# Mutating a minibinder against the helicase UvrD2

The target was the ATP-dependent DNA helicase UvrD2 from Pelotomaculum, and the sequence used may cover only one domain of it.

Target sequence: MKQGGLSTPCSNLEPYAHFNTFCACAKEEVIISKNGKEDLVRELKRFRLIKSREESIAVYLIFNKEEMDALITAYPTSEDELLKEKGFGKIKVGKYGKDILEIFKE

The binding site ran along a positively charged target helix bearing Arg42, Lys45, Arg46, Arg48 and Arg53, with the hydrophobic Leu49 among them. It continued over the Ser56–Ala58 loop to Val59 and Tyr60, with Lys65 and Glu66 beyond. Nothing was tested at the bench: all structures and effects on binding were computed.

Starting binder, 72 residues: NQQQNKKGKGSLDEYDEIELRDLIRQIRQAIKQYKNGKVSKEVLKGHLKQIQYYDTDEAREAAKKLEKAIAS

Here is the predicted structure of the unmutated complex.
């Protein structure tokens, strides 16, 4: 018994597929797209939303937009570099630094 | 590019919408806690600064509530 026909190419009847991924109509927006900065903004916003919900604090207490833009510009690759950024002291780097650096690694 | 968007009506991306809804909920709780003496008005001022990144009617309503509560 094998329906083997479940190989859906990127068509998307998956329950979690957002309309963007399944429709691929976002292809036009991909052209705009993945130049690093916007992808980094999305990943950093995702990270701070997750931490905001885990810690029950506002997203800006993790970092605000100005601090996020500065991270993207500095592109830190070590905790020492992250400590040089305004708003990122020992406490924030200890709490979030590893996860932030992972975003910049890839 | 705040200048171009300085009125980016409805220029919220997916995460900004989620963040705004979460922030509005956090603001309501913070005002309640402030009235109960549990938090300081500096917490309310921080929320007021952050809510101003959003240009929606909901954000303006929340900012008004924060300003009213801060004025005591």
């Amino acid at each position: 018994m094998k329906q083997g026909g479940l190989s859906t190419p990127c068509s998307n009847l998956e329950p979690y597929a957002h309309f963007n991924t399944f429709c691929a109509c976002a292809k036009e927006e991909v052209i705009i797209s993945k130049n690093g900065k916007e992808d980094l903004v999305r990943e950093l916003k995702r990270f701070r939303l997750i931490k905001s919900r885990e810690e029950s604090i506002a997203v800006y207490l993790i970092f605000n937009k100005e601090e996020m833009d500065a991270l993207i510009t500095a592109y830190p690759t070590s905790e020492d570099e992250l400590l040089k950024e305004k708003g990122f002291g020992k406490i924030k780097v200890g709490k979030y630094g590893k996860d932030i650096l992972e975003i910049f690694k890839e | 590019n705040q200048q171009q968007n300085k009125k980016g009506k409805g220029s919220l991306d997916e995460y900004d919408e989620i963040e705004l809804r979460d922030l509005i909920r956090q603001i309501r709780q913070a005002i309640k806690q402030y009235k109960n003496g549990k938090v300081s008005k500096e917490v309310l001022k921080g929320h007021l600064k952050q809510i101003q990144y959003y240009d929606t009617d909901e954000a303006r309503e929340a900012a008004k509530k924060l300003e009213k509560a801060i004025a005591s």

In the binder's first helix, Asp13 and Asp16 formed salt bridges with target Lys45, Glu19 with Arg48, and Asp22 with Arg53. Binder Tyr15 and Ile18 lay against the same target helix, and Gln26 touched the loop. His47 and Gln50, in the binder's second helix, met target Tyr60.

A script chose the mutations. Each step was made on the best design so far, called the parent, and compared with it.

## The binder's N-terminus and first helix

Step 1, Q2H, left predicted binding essentially unchanged, and the parent was kept. Position 2 lay in the binder's N-terminal loop, where neither glutamine nor histidine made lasting contact with the target.

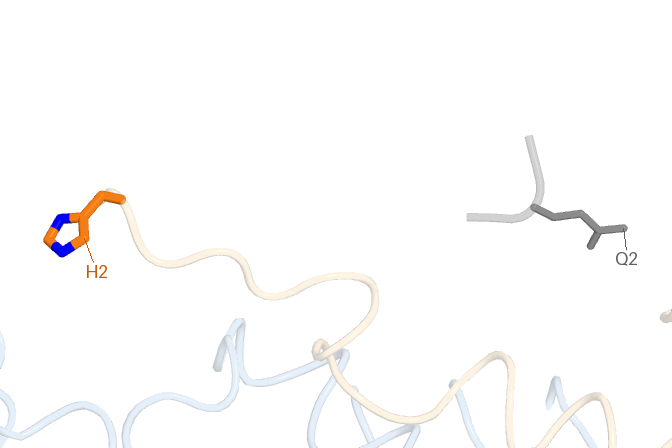
Q2H, with the old binder laid onto the new pose and no target residue near enough to draw; close-ups show the old side chain in gray, the new one in orange and target residues in blue. The close-ups each come from a single predicted structure, whose polar contacts are dashed; the text counts only contacts that most of the models share.

Step 2 combined Y15M and D22R and was predicted to weaken binding, so neither was adopted. In the parent, binder Tyr15 rested against target Arg42, Lys45, Arg46 and Leu49, while Asp22 paired with Arg53. The variant could not be placed reliably on the target. Methionine lacks tyrosine's broad ring, and an arginine at 22 would face a like charge, so either mutation could have been responsible.

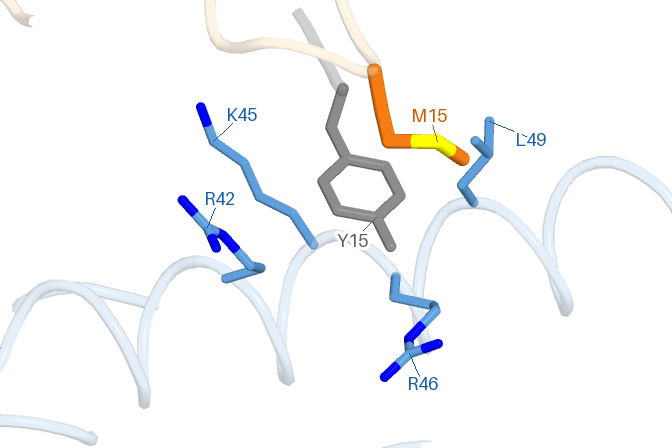
Y15M beside target Arg42, Lys45, Arg46 and Leu49.

In step 3, Y15A with D22Y, the modelled interaction got weaker, and the parent stayed. Again there was no dependable pose from which to read new contacts. Alanine would leave most of the space of binder Tyr15 empty, and a neutral tyrosine at 22 cannot form a salt bridge with target Arg53. The two effects could not be separated.

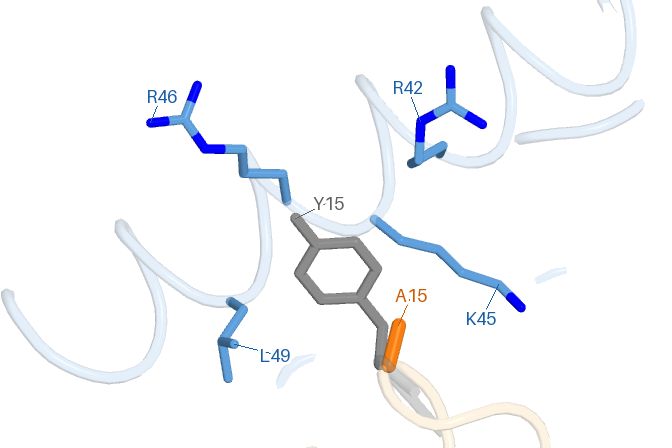
Y15A, laid onto the earlier design's pose, with target Arg42, Lys45, Arg46 and Leu49.

## The target's Ser56–Ala58 loop

Q26F, in step 4, was predicted to strengthen binding and became the parent. Binder Gln26 had touched only target Ala58, whereas phenylalanine spread across Ser56, Ile57 and Ala58. A large nonpolar ring probably suited this uncharged patch better than a flexible amide, burying more surface without needing hydrogen-bond partners. The gain came although binder Tyr15 lost touch with target Arg42.

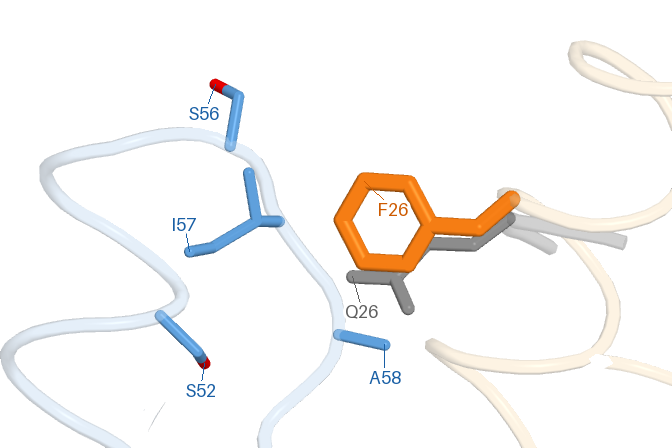
Q26F with target Ser52, Ser56, Ile57 and Ala58.

Step 5 made F26G, which was predicted to bind far more weakly and was discarded. The ring that had covered the target loop was gone, and the resulting pose was too uncertain to interpret. Glycine offers no side chain for packing, and its flexibility may also have loosened the binder's first helix.

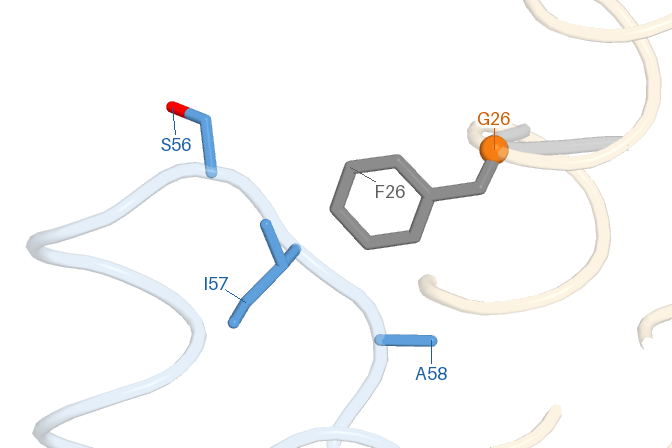
F26G, laid onto the earlier design's pose, with target Ser56, Ile57 and Ala58.

## Target Tyr60 and the binder's periphery

With H47N in step 6, the modelled interaction got weaker, so histidine was retained. Binder His47 had both hydrogen-bonded to target Tyr60 and packed against it. Asparagine kept the hydrogen bond but not the packing, which suggested that the imidazole ring mattered as a surface as well as a polar partner. A new contact between binder Tyr53 and target Lys65 did not make up the difference.

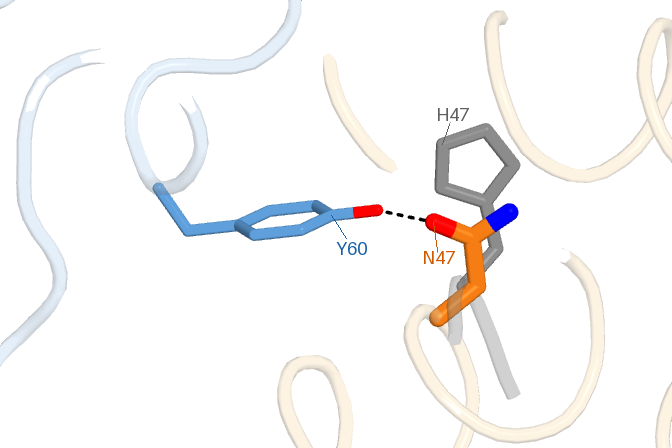
H47N next to target Tyr60.

Step 7, K7T, made no appreciable difference to predicted binding and was not carried forward. Both lysine and threonine, at this position in the binder's N-terminal loop, lacked any persistent contact with the target.

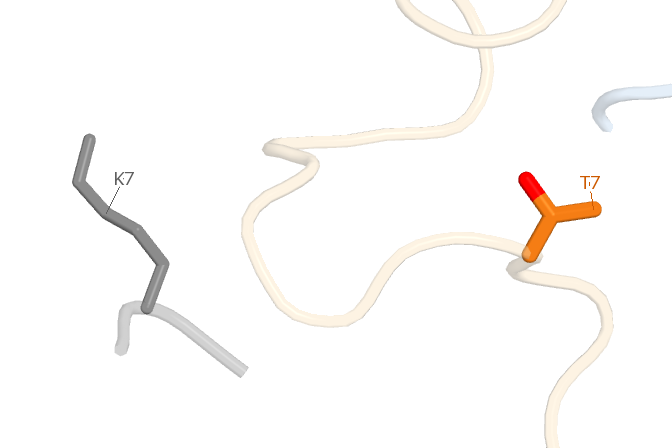
K7T, with the old binder laid onto the new pose and no target residue within drawing range.

Step 8 put K7Y at the same position; this variant was predicted to bind more tightly and replaced the parent. Tyrosine made no stable target contact either, so the contacts did not explain the gain. Loss of the lysine's charge was unlikely to be the whole reason, since threonine had removed it too.

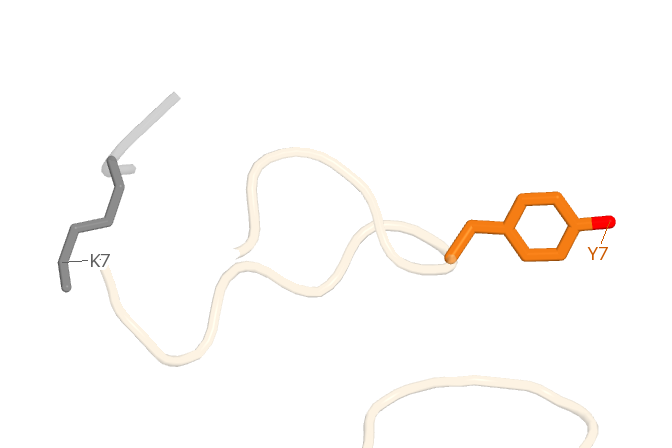
K7Y, with the old binder laid onto the new pose and no target residue close enough to show.

Q50N and D57A came together in step 9, and the modelled interaction got stronger. Both were carried forward. In the binder's second helix, the shorter Asn50 lay against target Tyr60 as glutamine had. Position 57, in the third helix, had no regular target contact before or after. The binder shifted on the target, perhaps to a better fit, but neither mutation could be credited individually.

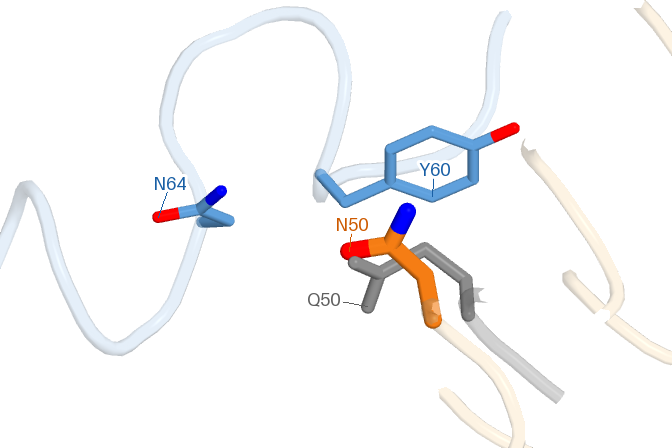
Q50N with target Tyr60 and Asn64.

## Binder residues facing target Ala58–Tyr60

Step 10 paired K9M with L23Q and was predicted to weaken binding greatly; the parent stood. Binder position 9, in the N-terminal loop, had no consistent target contact with either side chain. Leu23, in the first helix, had packed against target Tyr60, but glutamine instead met Ala58 and Val59 and hydrogen-bonded to the Val59 backbone. The pose moved, and binder His47 lost its hydrogen bond to Tyr60, while Tyr15 regained target Arg42.

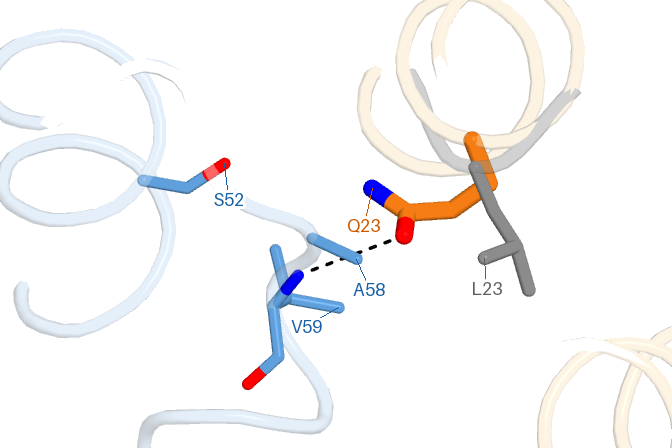
L23Q with target Ser52, Ala58 and Val59, the old binder laid onto the new pose.

L23Q alone, in step 11, was predicted to bind much more weakly and was dropped, showing that it did not need K9M to do the damage. Glutamine made the same contacts as in step 10, and the pose again shifted. Binder His47 lost its hydrogen bond to target Tyr60, and Leu12 came away from target Val41 and Arg42.

Binder Tyr15 picked up target Arg42, and Tyr53 gained a hydrogen bond to target Lys45, but these did not compensate. Leucine's nonpolar contact with Tyr60 seemed to hold the binder in an orientation worth more than the new hydrogen bonds.

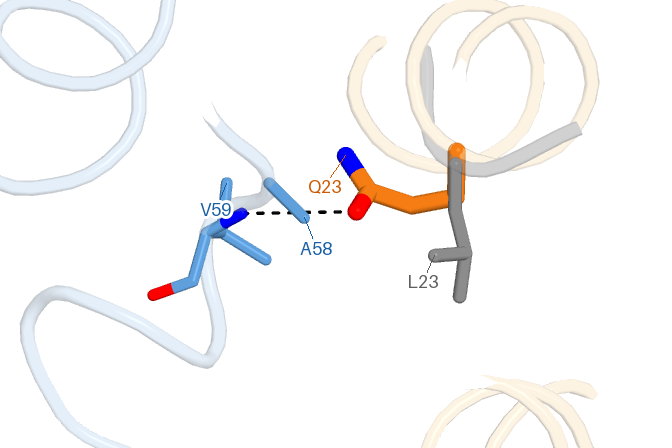
L23Q with target Ala58 and Val59, the old binder laid onto the new pose.

## The target's basic helix and Lys65

In step 12, D22Y plus Y53W, the modelled interaction got much weaker, and both were rejected. Binder Tyr22 packed against target Leu49 and Arg53 and hydrogen-bonded to the arginine, at the cost of aspartate's salt bridge. In the second helix, Trp53 kept tyrosine's contact with target Lys65 and also reached Glu66. The binder shifted, and its Leu12 lost target Arg42. The bulkier side chains touched more of the target but may have pushed the binder out of position.

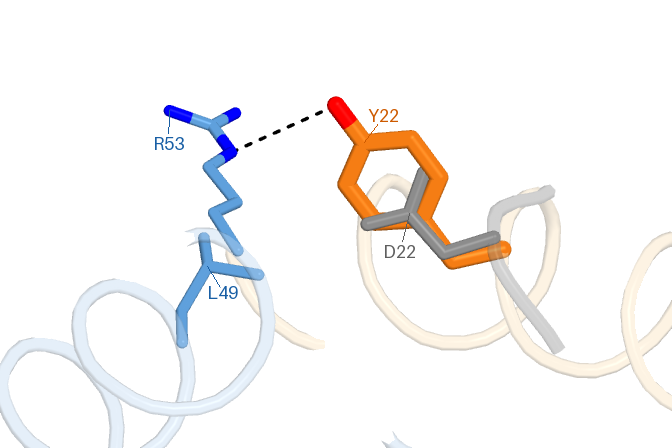
D22Y against target Leu49 and Arg53.

Step 13, Y15P, was predicted to weaken binding sharply, leaving the parent in place. Binder Tyr15 had covered target Lys45, Arg46 and Leu49, and proline held on to none of them. The pose changed, and binder Leu12 lost target Val41 and Arg42. Tyrosine's ring can lie along the aliphatic stems of lysine and arginine. Proline lacks that reach, and without a backbone NH it may also have distorted the helix.

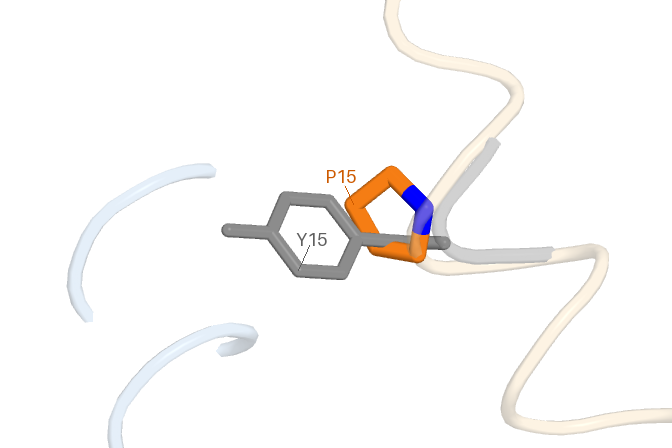
Y15P, with the old binder laid onto the new pose and no target residue near enough to appear.

Y53W by itself, in step 14, was predicted to bind more weakly and was set aside. Tryptophan still lay against target Lys65, but the pose shifted, possibly to accommodate the larger ring. The loss was smaller than in step 12, suggesting that D22Y had added to the penalty there, although it was never tried alone.

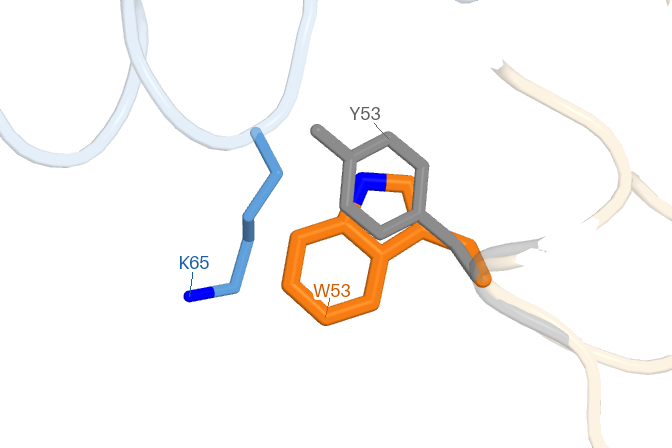
Y53W with target Lys65, the old binder laid onto the new pose.

Step 15 introduced E19D and N50M, and the modelled interaction got far weaker, so the parent was kept. Binder Asp19 preserved glutamate's salt bridge with target Arg48 and its contact with Val59, and Met50 still met target Tyr60. The only contact lost was between binder Tyr53 and target Lys65, which hardly explained so large a drop. A shorter acid at 19 or a longer, nonpolar residue at 50 may have strained the fit.

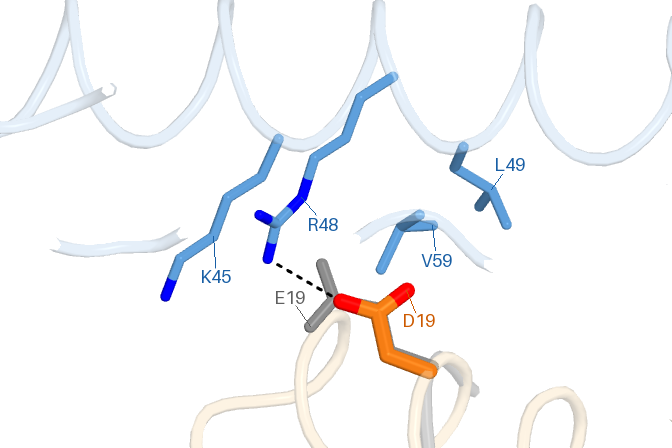
E19D among target Lys45, Arg48, Leu49 and Val59.

## Binder position 26 and the target loop

F26M, in step 16, was predicted to weaken binding and was not adopted. Methionine reached target Ile57 and Ala58 but not Ser56, and binder Leu23 lost its contact with target Tyr60. Taken with glutamine and glycine at this position, the result suggested that the loop favored a broad, flat ring and that hydrophobicity alone was not enough.

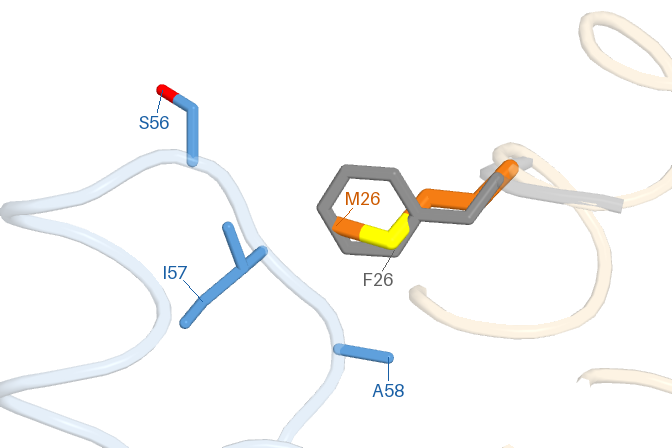
F26M with target Ser56, Ile57 and Ala58.

## The whole interface

The best design overall came from step 9 and carried K7Y, Q26F, Q50N and D57A. It was predicted to bind far more tightly than the starting binder, and its interface was modelled with confidence.

Final sequence: NQQQNKYGKGSLDEYDEIELRDLIRFIRQAIKQYKNGKVSKEVLKGHLKNIQYYDTAEAREAAKKLEKAIAS

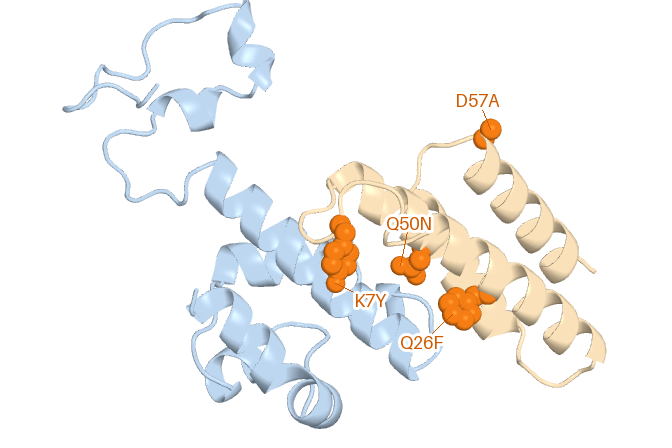
The whole final complex, with the target in pale blue, the binder in pale orange and side chains that differ from the start as orange spheres.

Along the target's basic helix, the predictions favored a binder that mixed acids with packing residues. Binder Asp16, Glu19 and Asp22 paired with target Lys45, Arg48 and Arg53, while Leu12, Tyr15 and Ile18 supplied nonpolar contact. Of these, only Tyr15 was mutated alone, and only to proline, so the support for each individual choice was limited.

The clearest predicted preferences lay on the target loop and Tyr60: an aromatic ring at binder position 26, a nonpolar leucine at 23, and a histidine at 47 that could both pack and hydrogen-bond. Binder Asn50 also met Tyr60, and target Lys65 was better served by tyrosine than tryptophan at binder position 53. Tyr7 and Ala57 were retained without any contact to explain a benefit.

The predictions argued against proline at binder position 15, glutamine at 23, glycine or methionine at 26 and asparagine at 47, and less directly against giving up the acid at 22. Added hydrogen bonds or bulk did not help when they came with a loss of the packing that appeared to hold the binder in place.